How does a binder grip a patch of strands and loops where opposite charges sit side by side and hydrophobic footholds are scattered? That was the problem this site on a bacterial MaoC-like domain-containing protein posed for a nanobody.

The target sequence was: MILKHWPGRTITEAADHLFCLLIGNHHPLHLDSNYAATTQFGRPVVVGNLVFETIFGMSVSDVSGKALANLAIRSIEFLNPTFHGDTVYAHTEVLKKRHSTSKLDRGIVEVRTTGTNQRAEKVCVFERAVMVPCRNGL

The starting nanobody was: QVQLVESGGGLVQAGGSLRLSCAASGSTSNLDSMGWYRQAPGKERELVAAINVIFGFPYYADSVKGRFTISRDNAKNTVYLQMNSLKPEDTAVYYCAADTLRSLYPYWGQGTQVTVSS

Backbone model:
């Protein structure tokens, strides 16, 4: 089962710089074009954690809008770099569903969310487990 | 496991056309994207065109927009690259690539040579 998250999200330079300021990540790779020009990327790269949070947020209404708890984020893989002006798209695969062993009116859903860019390259993949309300007949 | 087999490469004069094919076999129901990269001698591999299988839209590098068309035949698990108005700078080995829902890294074909003479 694949959930397609709409719409895509363009990551602007302003958004990346604001994120850097908010979280205190001032690495010049994200903020200093002159520095970034000397790296293998040749230009500033979007903070990986911003890419992760963007595709996470894009998934919320389809995956975890009714969640009772986030139980775990198990792995985050950063694959291809994201540059200012890139658009990210996200989709989520449901891996498994089960009833909670301690509470009968809730379930646990394990999902994998994949972010791709406008070039169809994977930029981020992560898995998580969430506790959700459930009804009989799962 | 996905196996990719390219075909359709060859020698063509400038202004001519070629159509590349890439047939995917194995666990193809889980495809995420398919596309074409190329690598000329002494240059890094570059993305040429790709199709997002999940959302259904294509991407083209600026250098090939308007000349190349990527398409996919879902029934045959095959992606095509129609290359028109070929130029000598299009000379390269063209590689098919595919991602699956579960893979972190793409699968690659062996490549097919495209040579455009002036």

All structures and binding outcomes here were computed, and none was measured. Numbering runs sequentially along each chain, not by an antibody scheme. Every swap fell in one of the nanobody's binding loops, CDR1, CDR2 or CDR3, and each mutant was built on the running best.

## Mutant 1

Ser33Leu in CDR1 and Asn52Ser in CDR2 were predicted to destabilize the complex severely. Ser33 had hydrogen-bonded to the backbone of target Ala120, while Asn52 only grazed target Thr116 and Ala120. Leucine's side chain cannot make that bond, a plausible cause, although the mutant could not be placed reliably. The starting design stayed.

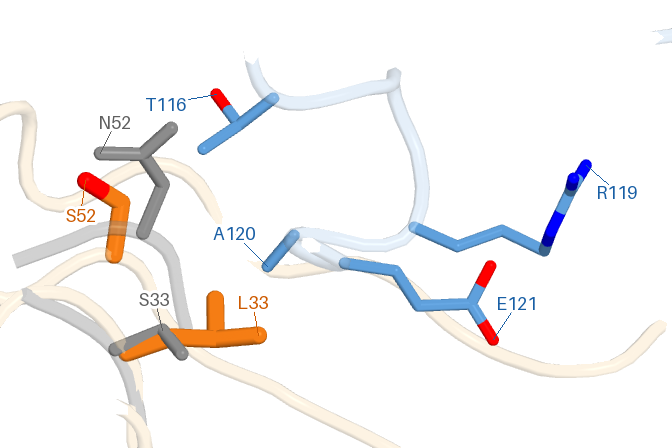
Ser33Leu and Asn52Ser are laid onto the earlier pose near target Thr116 and Ala120, with old side chains gray, new ones orange and target residues blue. Here and below, any dashes link polar atoms that lie close in one sampled model; the discussion ignores those that don't recur across predictions.

## Mutant 2

The modelled effect of Phe57Leu in CDR2 and Ser103Lys in CDR3 was a reduction in binding, so neither was kept. Leucine still rested against target Tyr89, and lysine retained the backbone hydrogen bond to target Lys122. The contacts left this loss unexplained.

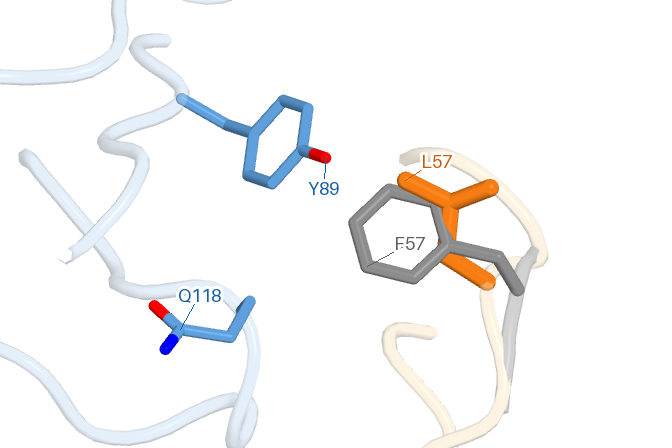
Phe57Leu is shown with target Tyr89 and Gln118.

## Mutant 3

Phe55His in CDR2 and Asp99Tyr in CDR3 were expected to make the nanobody a more potent binder. Histidine kept phenylalanine's contacts with target Lys4 and Tyr89, and hydrogen-bonded to the backbone of target Ala90. Where Asp99 had simply leaned on target Lys122, tyrosine also reached target Glu121 and hydrogen-bonded to target Asn80.

Elsewhere, binder Asp32 gained a hydrogen bond to target His91, and binder Leu101 gained contact with target Glu93 and a backbone bond to Lys122. Binder Ile54 lost its backbone bond to target Lys4. Rings bearing polar groups may suit this mixed surface, though neither swap could claim the credit alone. Both entered the running best.

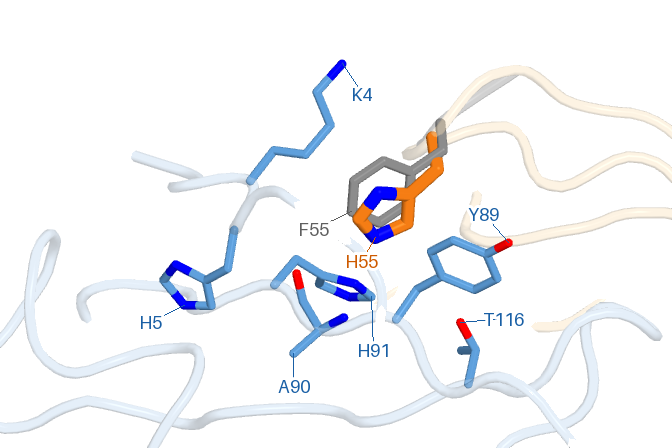
Phe55His is shown with target Lys4, Tyr89, Ala90 and His91.

## Mutant 4

With Tyr59Leu in CDR2 and Arg102Thr in CDR3, the computed complex was far less stable. Tyr59 had lain against target Gln118 and Arg119. Arg102 had formed a salt bridge with target Glu93 while touching the like-charged target Arg112. No dependable pose emerged, but losing the ring or the bridge may have outweighed any relief from repulsion. The pair was dropped.

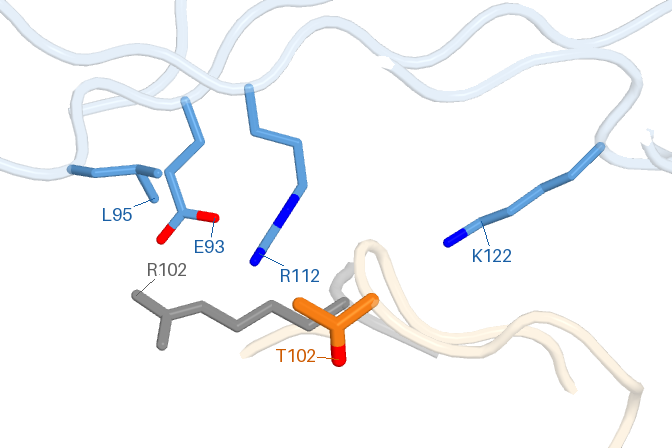
Arg102Thr is laid onto the earlier pose near target Glu93 and Arg112.

## Mutant 5

Judged against the running best, Ser33Lys in CDR1 and Ile51Val in CDR2 brought a large reduction in predicted binding and were discarded. Ile51 had only brushed target Ala120, whereas Ser33 had bonded to its backbone. The new arrangement was uncertain, but a long, charged lysine might not fit where a small hydroxyl had.

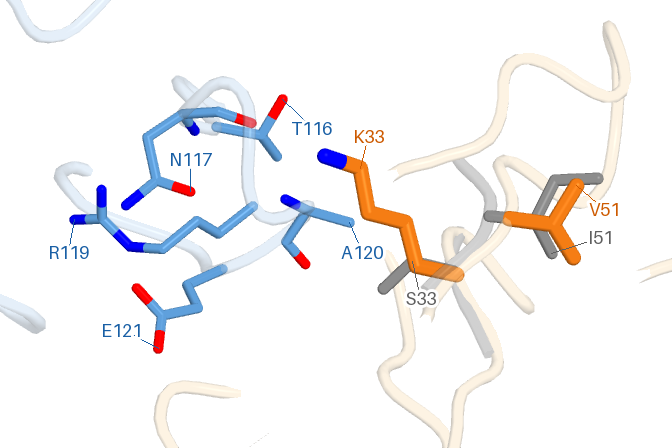
Ser33Lys and Ile51Val are laid onto the earlier pose around target Ala120.

## Mutant 6

Leu101Phe and Leu104Thr, both in CDR3, were predicted to leave the binder far less potent. Leu101 had nestled against target Ile2 and Glu93, and Leu104 against target Glu77, Leu79 and Val125. Phenylalanine may have crowded the first spot, or the small, polar threonine underfilled the second, though there was no trustworthy pose to check. Neither was retained.

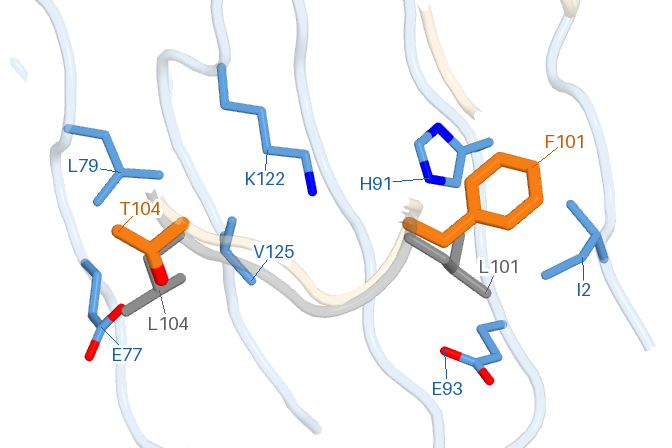
Leu101Phe and Leu104Thr are shown with target Ile2, Glu93, Leu79 and Val125.

## Mutant 7

Ser103Phe and Tyr105Phe, also in CDR3, greatly destabilized the modelled complex and were set aside. Ser103 had bonded through its backbone to target Lys122, and Tyr105 had covered target Leu79. With the mutant's position unresolved, added bulk at 103 and a missing hydroxyl at 105 both remained possible causes.

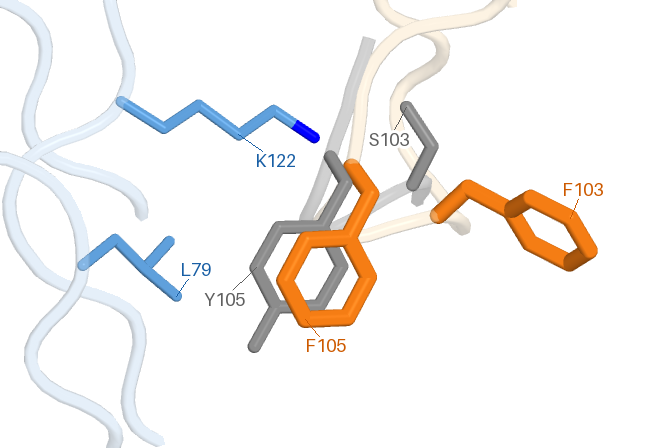
Ser103Phe and Tyr105Phe are shown with target Leu79 and Lys122.

## Mutant 8

The computed effect of Tyr59Leu in CDR2 and Arg102Leu in CDR3 was a steep fall in binding. This again removed the ring beside target Gln118 and Arg119 and the charge paired with target Glu93, and gave no reliable pose. Because both mutants at 102 shared Tyr59Leu, arginine's own contribution could not be separated. The running best stood.

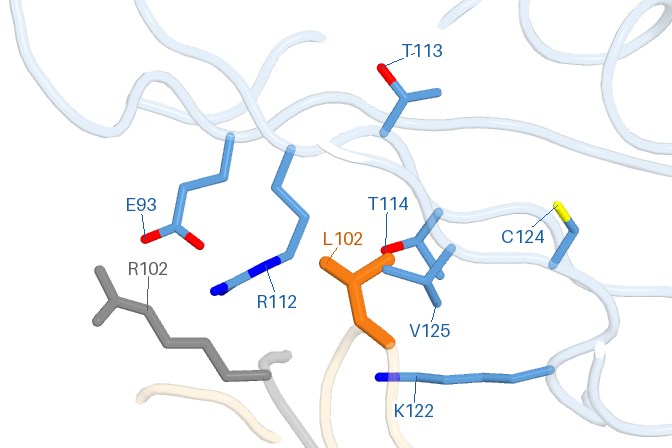
Arg102Leu is laid onto the earlier pose near target Glu93 and Arg112.

## Mutant 9

Leu101Tyr and Leu104Phe in CDR3 were expected to yield a much less potent binder and went no further. The new contacts could not be established. Taken with mutant 6, the result suggested that the surface around target Ile2, Leu79 and Val125 preferred leucine's shape at one or both positions.

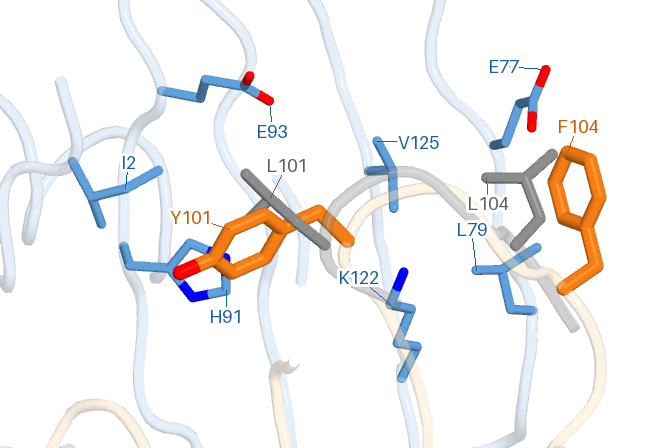
Leu101Tyr and Leu104Phe are shown with target Ile2, Glu93, Leu79 and Val125.

## Mutant 10

His55Trp in CDR2 and the CDR3 reversion Tyr99Asp were predicted to destabilize the complex. Tryptophan spread onto target His5 and Trp6 but gave up the bond to target Ala90. Aspartate lost target Asn80 and Glu121, keeping only Lys122. The bonds gained earlier by binder Asp32 and Leu101 also vanished, as did binder Phe57's contact with target Gln118. Broader packing apparently could not repay these losses, so His55 and Tyr99 stayed.

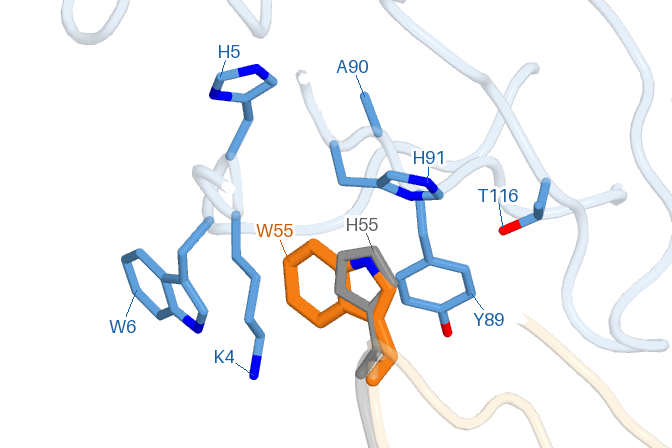
His55Trp is shown with target Lys4, His5, Trp6 and Tyr89.

## Mutant 11

The effect of Asn52Ser in CDR2 and Tyr105Trp in CDR3 on predicted binding was an improvement. Asn52 had by now formed a hydrogen bond to target Thr116, which serine gave up, merely skimming target Ala120. Tryptophan took over tyrosine's place on target Leu79. Binder His55 gained a hydrogen bond to target His91, and binder Tyr99 one to the backbone of target Lys122. The larger ring may have covered the leucine better, or serine may have let the loops settle. Both joined the running best.

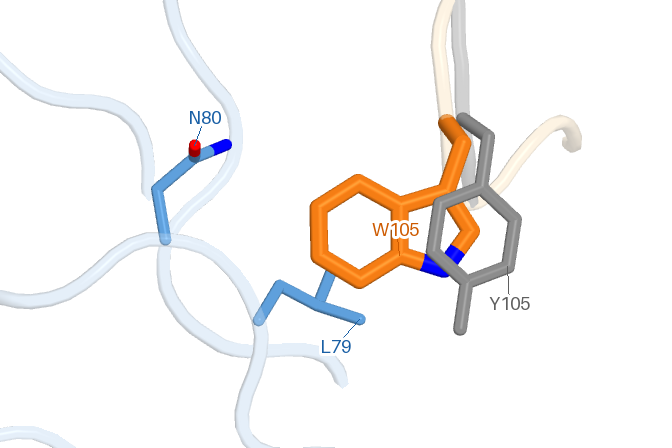
Tyr105Trp is shown with target Leu79 and Asn80.

## Mutant 12

Leu31Ile in CDR1 and Ser103Ala in CDR3 rendered the modelled binder less potent and were not carried forward. Neither residue at 31 touched the target consistently, and alanine preserved the backbone bond to target Lys122. The contacts offered no explanation.

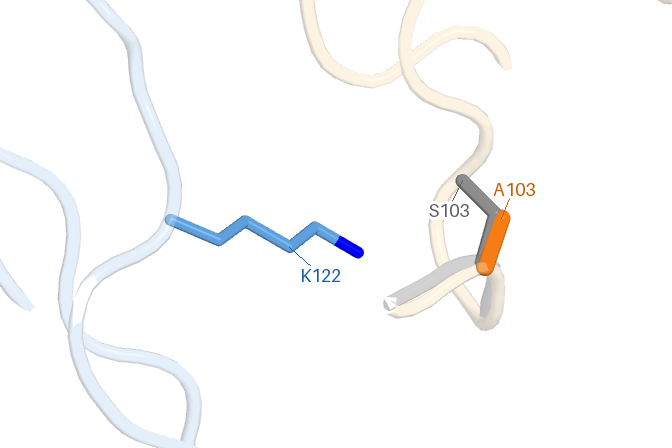
Ser103Ala is shown with target Lys122.

## Mutant 13

Asp32His and Ser33Thr, neighbours in CDR1, sharply destabilized the computed complex. Histidine still touched target His91 and Lys122, but without aspartate's hydrogen bond to the first or salt bridge to the second. Threonine touched target Ala120 without bonding to it. Binder His55 lost its His91 bond and its contact with target Lys4. New backbone bonds from binder Ile54 and Arg102 seemingly could not replace those polar anchors, and the running best held.

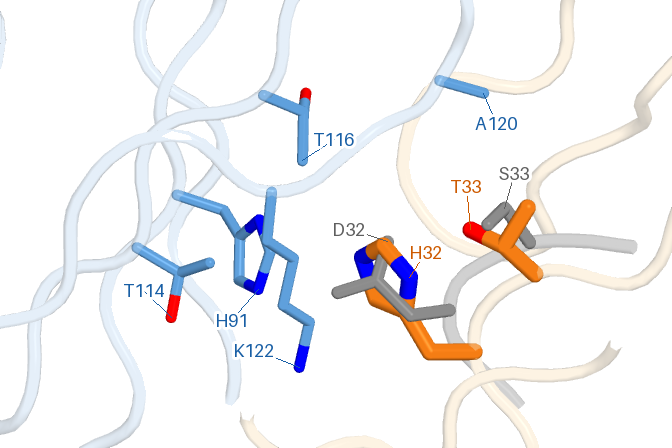
Asp32His and Ser33Thr are shown with target His91, Ala120 and Lys122.

## Mutant 14

Ser33Tyr in CDR1 and Tyr99Leu in CDR3 produced a large reduction in expected binding and were rejected. No convincing pose was found. Tyrosine may have been too bulky beside target Ala120, and leucine lacked a hydroxyl to offer target Asn80.

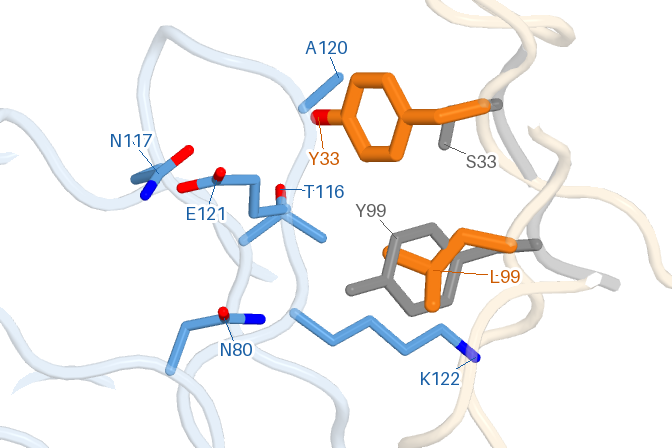
Ser33Tyr and Tyr99Leu are laid onto the earlier pose near target Asn80, Ala120 and Lys122.

## Mutant 15

Tyr59Arg in CDR2 and Thr100Val in CDR3 were predicted to make the binder far less potent, and neither was adopted. Thr100 had bonded to target Lys122 through its backbone, as valine could in principle. The geometry was uncertain, but suspicion fell on position 59, where arginine, like leucine before it, removed the ring lying on target Gln118 and Arg119.

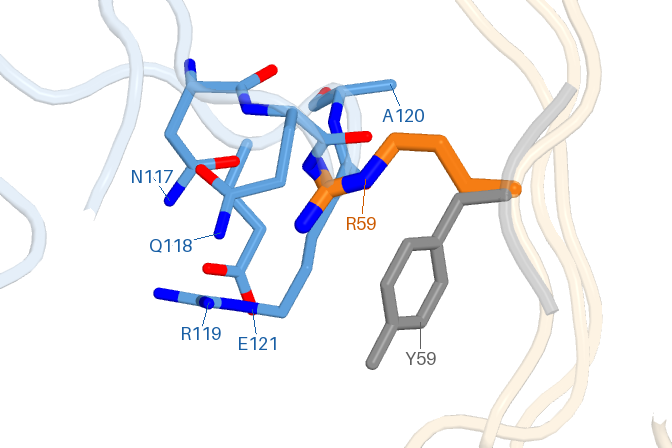
Tyr59Arg is laid onto the earlier pose near target Gln118 and Arg119.

## What the target asked for

The overall best was mutant 11, carrying Asn52Ser, Phe55His, Asp99Tyr and Tyr105Trp. Its interface was modelled with confidence, and its predicted binding was far better than the starting design's.

Its sequence was: QVQLVESGGGLVQAGGSLRLSCAASGSTSNLDSMGWYRQAPGKERELVAAISVIHGFPYYADSVKGRFTISRDNAKNTVYLQMNSLKPEDTAVYYCAAYTLRSLWPYWGQGTQVTVSS

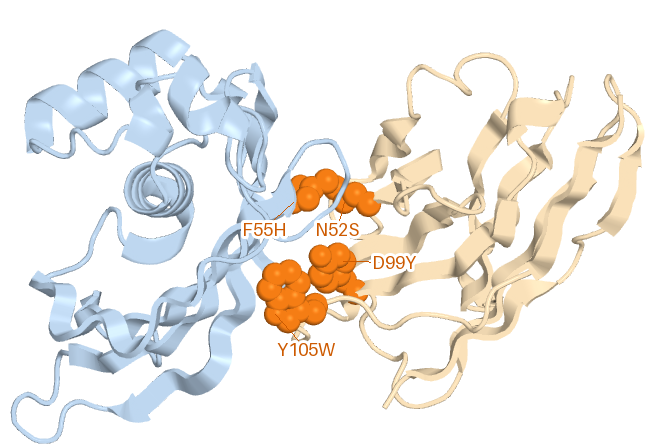
The final complex is shown with the target pale blue, the binder pale orange and side chains that differ from the start as orange spheres.

The predictions favored a binder that surrounded target Lys122, with a salt bridge from Asp32 and backbone hydrogen bonds from CDR3 positions 100, 101 and 103. They favored a small serine at binder position 33 and rings able to hydrogen-bond at 55 and 99. Around that polar centre, the best binder placed aromatics at 57 and 59, leucines at 101 and 104, Arg102 opposite target Glu93, and Trp105 on target Leu79.

Because swaps came in pairs, each single preference remained an inference. With that caution, the predictions argued against enlarging binder Ser33, removing the ring at 59, giving up the charges at 32 or 102, or replacing Ser103 or the CDR3 leucines.